# Side-chain replacements in a minibinder against an OsmC family protein

Target, the OsmC family protein of Calidifontibacillus erzurumensis: MKFTFEGHHMIGKLDHGDLAISGDKREGFCPYELFVSSLVGCSGILLNKILNKKRLPFKKIELEAVVDNNEEKANQIKKVAIIAYIRTNQSISVEQAEKISRLVVKNCGMIQSVNNSIETSFSIKILE

Starting binder, 84 residues: SRIMREARALKGQVDILRGQAQDVLAQPRTPATEAEISAAIQALDAIDIRLEQLKKQTSSQSEKRRIEAVKIEAEEALAPLLMA

Co-folded model of the target and the binder:
Amino acid sequence: MKFTFEGHHMIGKLDHGDLAISGDKREGFCPYELFVSSLVGCSGILLNKILNKKRLPFKKIELEAVVDNNEEKANQIKKVAIIAYIRTNQSISVEQAEKISRLVVKNCGMIQSVNNSIETSFSIKILE
Amino acid sequence: SRIMREARALKGQVDILRGQAQDVLAQPRTPATEAEISAAIQALDAIDIRLEQLKKQTSSQSEKRRIEAVKIEAEEALAPLLMA
């Protein structure tokens, strides 16, 4: 990967296209949101894989992240809580959802890369 | 008991599936091995569901603990198949 400054923002030459990066939200993606997005993307893709392999059909997966920062350490990320909302007609028990959540955390490369310095959690909410 | 007879039969199936999972995961990925992986996942999930039903049918704490031990073995066999 190659990154260059082009005036008011940085451009990353990524495989899927150019990524504009900036501390100004008008000029590109904030590094903070890119960092959090990598955790959500990795865990969400893994969740989708597990559900498909278990043949648990679903209408939709939506994820959100709640982030706590340490303002005393340059706004260091202290905690990332990822919540996955699965809209489905399947009967998925609380026990099954908790087992899947543990598998996601244990096998998510991005979570495992940061879990010694950032408190991470992944929870599943079954809708409908 | 009837509950523990069924739980022991399910443990035997978990033992067989764990061995089959180890063998198939050591092989190159082909349509045939993908089908074997998928079938093993479905079988282990069905066994876990049945073990949970059996655990709820007994009031014996000793029986609940033995059934839970089999559920843990099934979960351990299942994890590498899901990650494959």

The target site was largely helical and rich in positive charge. One stretch presented L46, K49, I50, K53, K54 and the loop residue R55, and another presented E95, Q96, K99, R102, L103, K106 and N107. The binder met this surface mainly with its second and third helices and its C-terminus. All structures and effects described here came from computation, not experiment. Each step introduced one or two binder replacements into the working design, the best obtained up to that point.

## Step 1: D45->T and E52->N

In binder helix 2, D45 formed a salt bridge with target K54, while E52 lay near the like-charged target E95. Seemingly, the variant's predicted affinity was far lower than the working design's. It could not be placed reliably on the target. Losing the K54 bridge may have outweighed any relief of repulsion, although the two replacements were not separated.

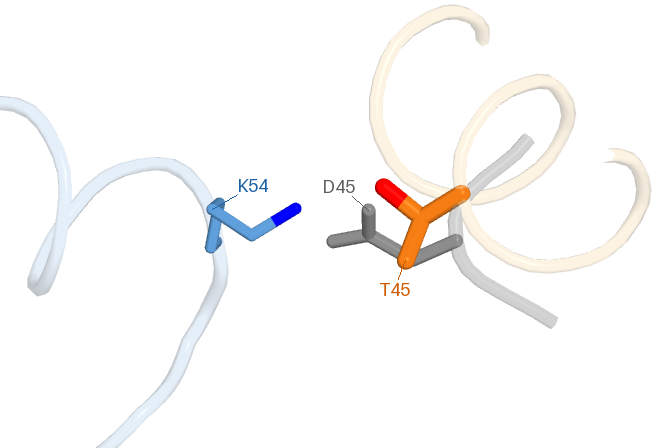
D45->T beside target K54, with the old side chain in gray, the new one in orange and the target in blue. The close-ups each come from a single predicted structure, whose polar contacts are dashed; a bond that most other predictions lack is treated as absent in the text.

## Step 2: A43->E

A43, in helix 2, had no consistent contact with the target. The modelled interface was about as good as the working design's. The glutamate also found no partner, suggesting that added negative charge offered little away from the contact surface, and it was not kept.

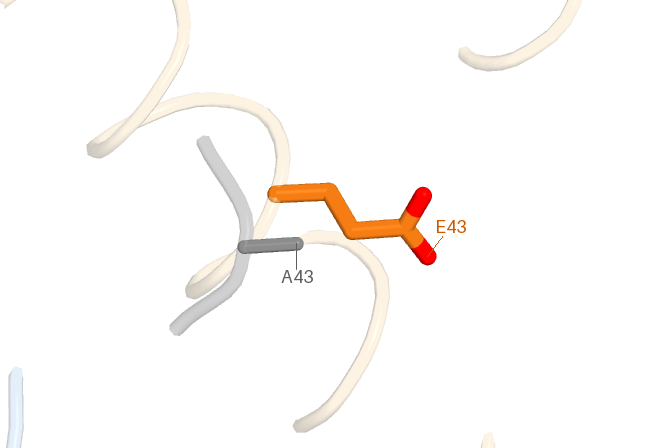
A43->E, with no target residue close enough to be drawn.

## Step 3: K71->M and A74->I

In helix 3, K71 paired with target E95 but also sat near the positive target K99, while A74 made no lasting contact. According to the prediction, the variant bound better, and it became the working design. M71 only grazed K99, I74 stayed off the target, and binder A84 lost its backbone hydrogen bond to target K49. Removing a positive charge from a basic surface may have been worth more than the E95 bridge, though I74 could also have contributed.

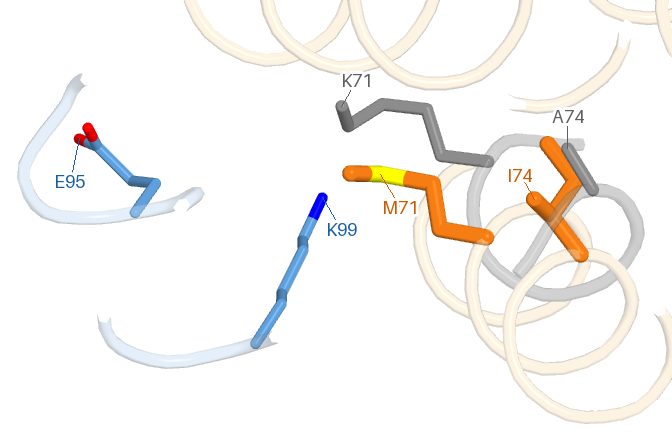
K71->M and A74->I, with target E95 and K99.

## Step 4: Q53->E

The binder's Q53, in helix 2, did not engage the target. Binding was expected to be on par with the working design's. E53 likewise made no regular contact, and although binder D48 now rested against target K99, this brought no evident benefit. The working design was unchanged.

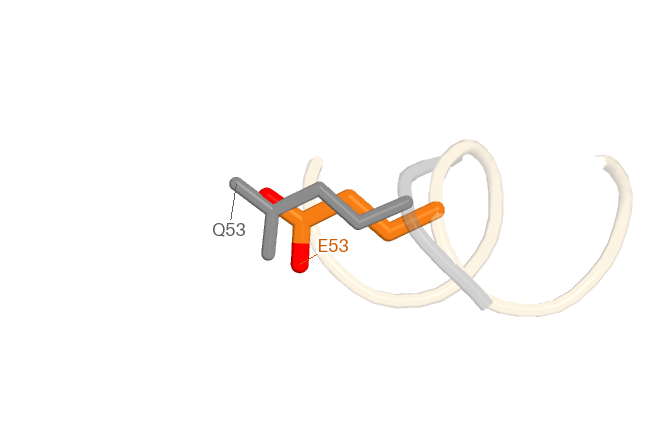
Q53->E, with no target residue within drawing range.

## Step 5: A79->E

A79, in helix 3, only brushed target L103. Its replacement appeared beneficial to predicted binding and was carried forward. E79 lay against target L103 and K106, formed a salt bridge with K106 and hydrogen-bonded to target N107. Glutamate probably suited this spot because its methylene groups could cover nonpolar surface while its carboxylate reached polar partners that alanine could not.

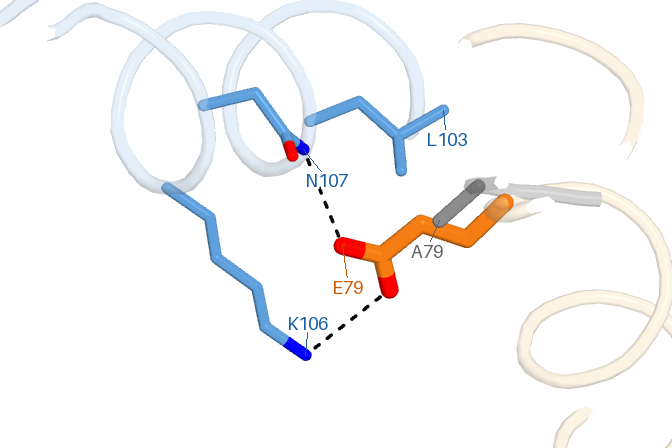
A79->E, with target L103, K106 and N107.

## Step 6: D45->R and E75->Q

D45 was bridged to target K54, and E75, in helix 3, to target R102. The variant's computed affinity was much lower than the working design's, and no dependable binding arrangement emerged. Both bridges had lost their acidic partner, and arginine brought positive charge toward K54. Either change could have undermined the complex.

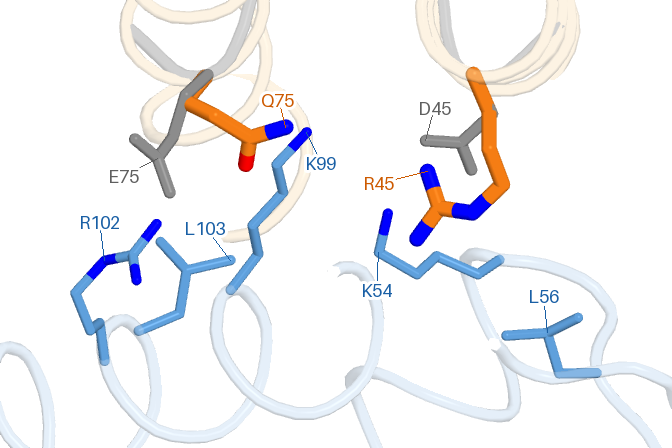
D45->R and E75->Q laid onto the earlier design's pose, with target K54, L56, K99, R102 and L103.

## Step 7: E75->Y and E79->K

E75 paired with target R102, while E79 contacted target L103, K106 and N107. The modelled interface was far worse than the working design's. Y75 and binder L82 now leaned on L103, and K79 on N107, but both salt bridges were gone. The new packing apparently could not compensate for removing two acids and setting a lysine near K106.

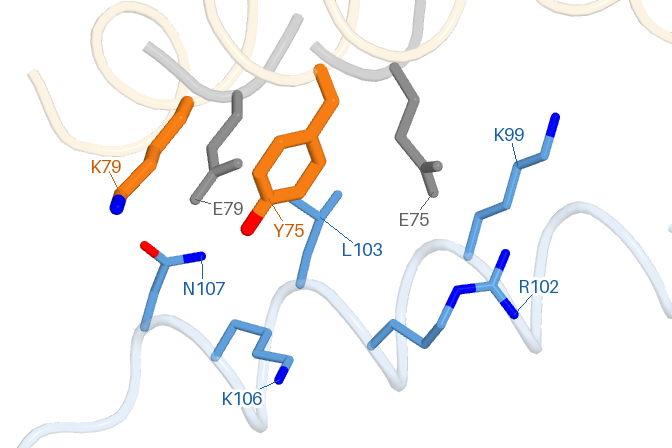
E75->Y and E79->K, with target K99, R102, L103, K106 and N107.

## Step 8: E79->Q and L81->A

E79 held the salt bridge to target K106, and L81, late in helix 3, lightly touched target K53. The variant was predicted to bind much more weakly than the working design. Q79 lay against target L103, K106 and N107 and hydrogen-bonded to the last two, A81 still skimmed K53, and binder E52 gained a bridge to target K99. With so much contact preserved, the cost may have come from the missing charge at 79, the missing bulk at 81, or both.

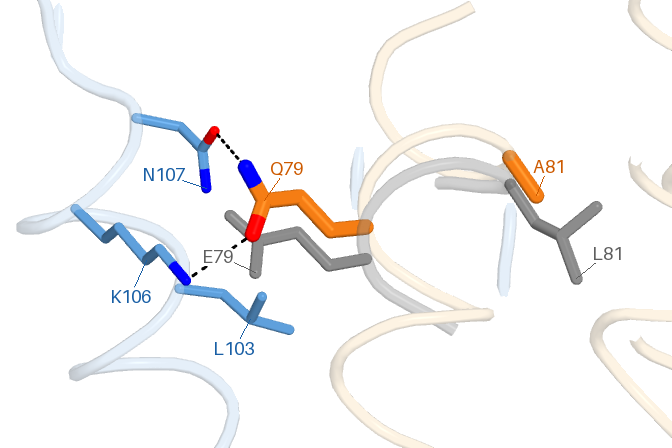
E79->Q and L81->A, with target L103, K106 and N107.

## Step 9: I41->E and D45->Q

I41, in helix 2, nestled against target K53 and K54, and D45 supplied the countercharge to K54. Binding was expected to be far weaker than the working design's, and the variant's position on the target was uncertain. Lysines offer hydrocarbon stems as well as charged tips, and these replacements probably disturbed the contacts with both.

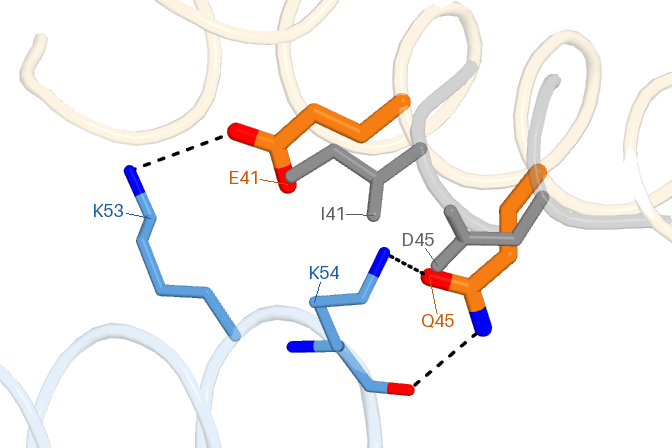
I41->E and D45->Q, with target K53 and K54.

## Step 10: S62->R

S62, in helix 3, lay outside the interface. The replacement appeared inconsequential for predicted binding and was not retained. R62 also stayed clear of the target, which presumably explained why positive charge was tolerated there.

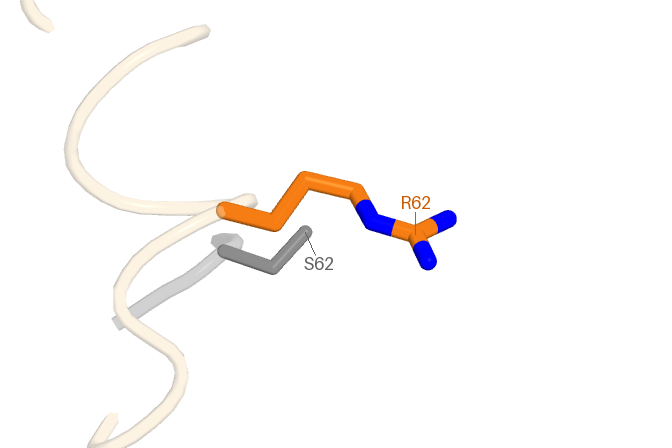
S62->R, with no target residue near enough to be shown.

## Step 11: I49->F and L81->D

The binder's I49, in helix 2, made marginal contact with target Q96, as L81 did with target K53. Predicted affinity fell far below the working design's, and no reliable complex was obtained. Such slight contacts did not explain the loss. A bulky ring at 49 or a charge at 81 may have upset the binder's own helix packing.

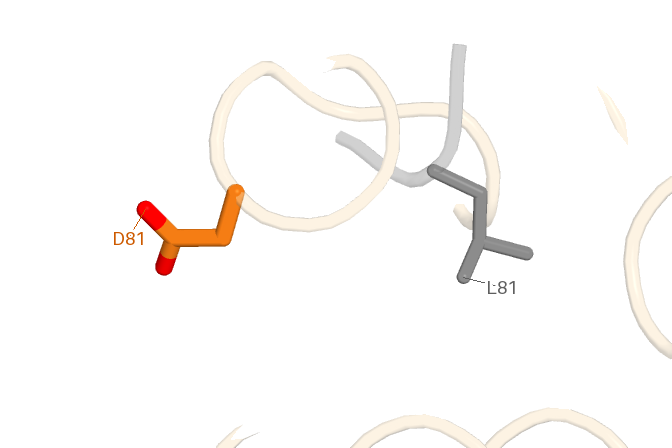
L81->D laid onto the earlier design's pose, with no target residue close enough to be drawn.

## Step 12: Q53->E and M71->L

Binder Q53 was away from the target, and M71 just reached target K99. The modelled interface was better, and the variant became the working design. E53 remained without a partner and L71 still only grazed K99, but binder E52 gained a salt bridge to that lysine. Since Q53->E alone had been neutral in an earlier background, leucine was the likelier contributor, perhaps by settling its neighbors, though it was not tested alone.

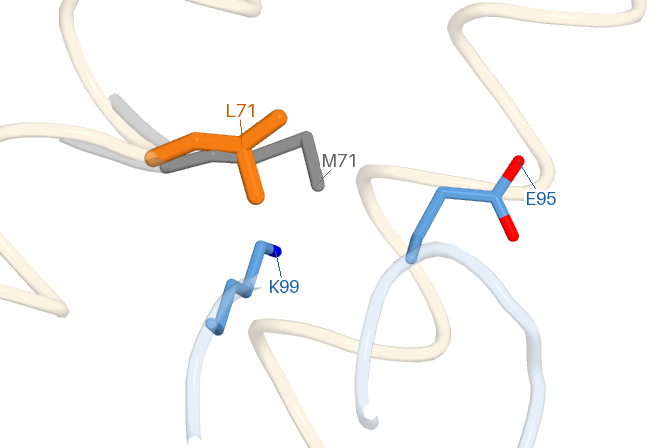
M71->L, with target E95 and K99.

## Step 13: L71->Y and E75->Q

L71 lay at the edge of target K99, and E75 was bridged to target R102. According to the prediction, the variant bound far worse than the working design. Y71 added no substantial contact, and Q75 rested on K99 without the R102 bridge. Binder E52 gained a hydrogen bond to target Q96, while binder K56 lost a bridge to target E95. As in steps 6 and 7, neutralizing position 75 was a plausible cause, but the tyrosine may have shared responsibility.

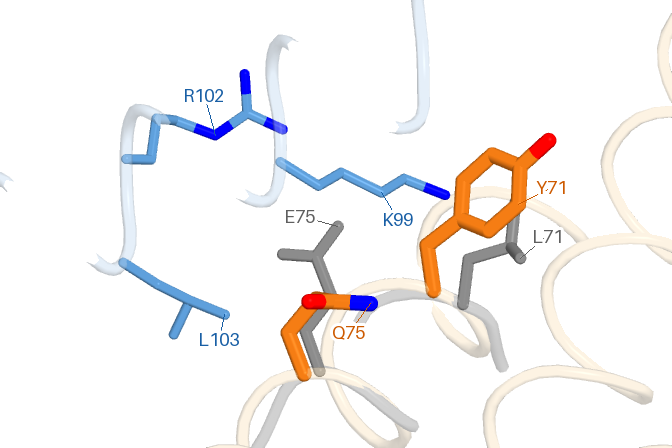
L71->Y and E75->Q, with target K99, R102 and L103.

## Step 14: E79->A

E79 engaged target L103, K106 and N107. Binding was expected to be weaker than the working design's. Alanine kept only a glancing contact with L103 and lost both the salt bridge and the hydrogen bond. This single replacement reversed step 5 and supported a direct contribution from the glutamate.

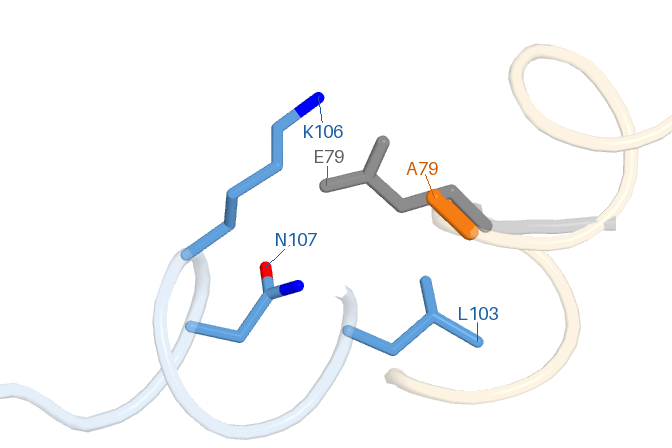
E79->A, with target L103, K106 and N107.

## Step 15: I41->L and D48->N

I41 lay against target K53 and K54. D48, also in helix 2, hydrogen-bonded to target Q96 and both contacted and charge-paired with target K99. The replacements appeared strongly detrimental to predicted binding. L41 retained only K53, and N48 scarcely reached K99. Binder Q42 moved its hydrogen bond from the backbone of K54 to that of K53, and binder E52 and K56 lost their packing and salt bridge, respectively, with target E95. Modest changes in branching and charge seemed together to have shifted contacts along the helix.

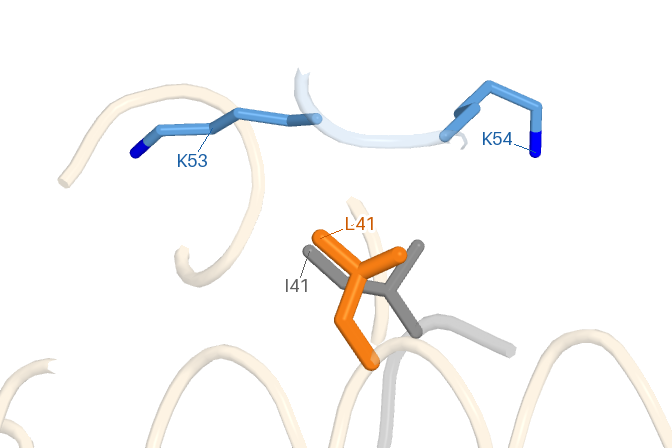
I41->L, with target K53 and K54.

## Step 16: Q61->P and E79->A

Q61, in helix 3, had no persistent target contact, whereas E79 touched target L103, K106 and N107. The variant's computed affinity was lower than the working design's. P61 stayed off the target, and A79 merely brushed L103. The result resembled step 14, so losing the glutamate was probably enough to explain it.

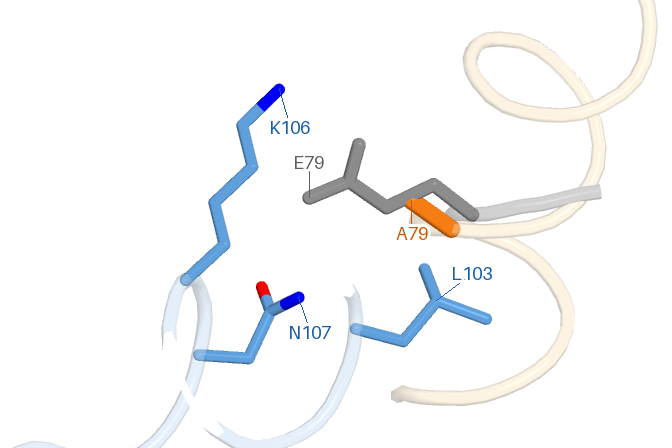
E79->A in the double variant, with target L103, K106 and N107.

## Step 17: L81->E and L82->Q

At the end of helix 3, L81 made a backbone hydrogen bond with target K53, and L82 lay against target K53 and K54. The interface was predicted to be far worse than the working design's, with no well-defined placement of the binder. Two polar side chains may have removed the nonpolar packing that positioned the C-terminus.

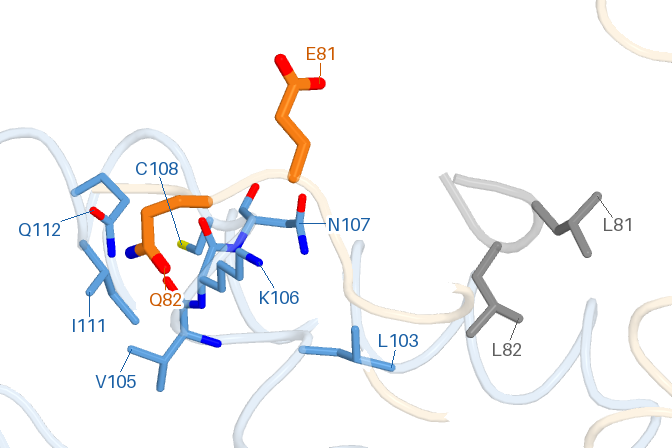
L81->E and L82->Q laid onto the earlier design's pose, with target L103, V105, K106, N107, C108, I111 and Q112.

## Step 18: D48->R and L81->E

D48 engaged target Q96 and K99, and L81 was hydrogen-bonded through the backbone to target K53. The variant was predicted to bind much less well than the working design and could not be positioned with confidence. Arginine would have confronted K99 with a like charge, but losing the leucine could also have mattered.

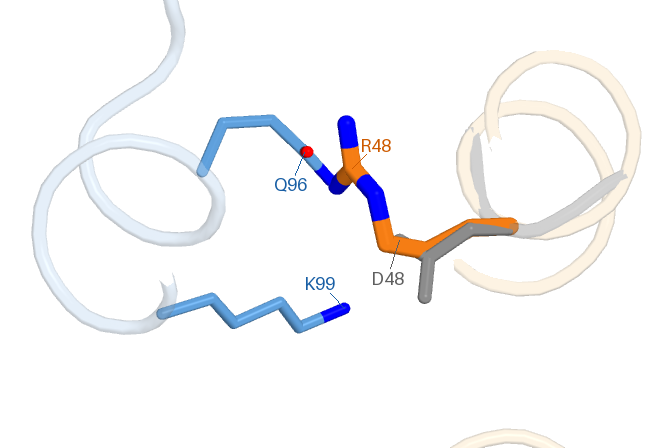
D48->R laid onto the earlier design's pose, with target Q96 and K99.

## Step 19: D45->K and L71->W

D45 paired with target K54, and L71 lightly touched target K99. Binding was expected to be far weaker than the working design's. K45 hydrogen-bonded to the backbone of K54 in place of the salt bridge, and W71 still only skimmed K99. Binder I41 lost contact with K54, Q42 switched to the backbone of target K53, and E52 no longer sat close to target E95. Charge reversal probably disturbed the fit around K54, although tryptophan's role was not isolated.

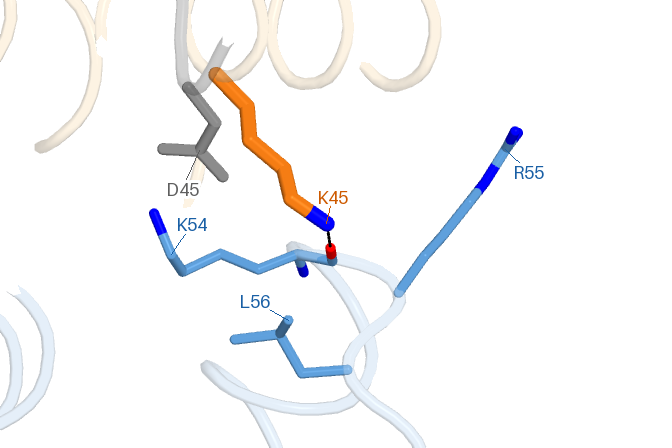
D45->K, with target K54, R55 and L56.

## The final design

The best design overall came from step 12 and carried Q53->E, K71->L, A74->I and A79->E. It was predicted to bind far better than the starting binder, with a confidently modelled interface.

Final binder: SRIMREARALKGQVDILRGQAQDVLAQPRTPATEAEISAAIQALDAIDIRLEELKKQTSSQSEKRRIEAVLIEIEEALEPLLMA

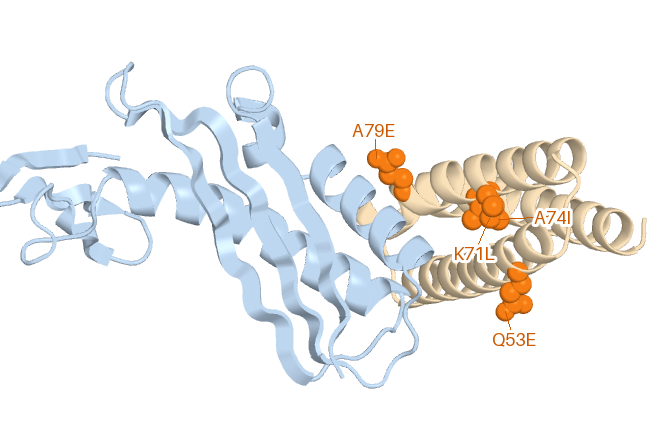
The whole final complex, with the target in pale blue, the binder in pale orange and the side chains that differ from the start as orange spheres.

## What the predictions favored

The predictions favored acidic binder residues facing the target's basic ones: D45 at K54, D48 and E52 at K99, E75 at R102, and E79 at K106. The evidence was most direct for E79. Every variant altering 45, 48 or 75 fared far worse, but each carried a second replacement.

Nonpolar contacts complemented these charges. Binder I41 and L82 covered target K53 and K54, and M83, never varied, lay against target L46, I50 and N107. Binder S38 and Q42 engaged target R55, and backbone hydrogen bonds tied the C-terminal residues to target K49 and K53. The preferred designs kept leucine at 81 and had a medium-sized nonpolar residue at 71, where aromatic rings appeared only in poor double variants.

The predictions argued against neutralizing or reversing the interface acids, making positions 41, 81 or 82 polar, and placing positive charge beside the target's lysines. Charge added alone at 43, 53 or 62 made little difference, so an acid appeared useful chiefly where it could reach a specific partner.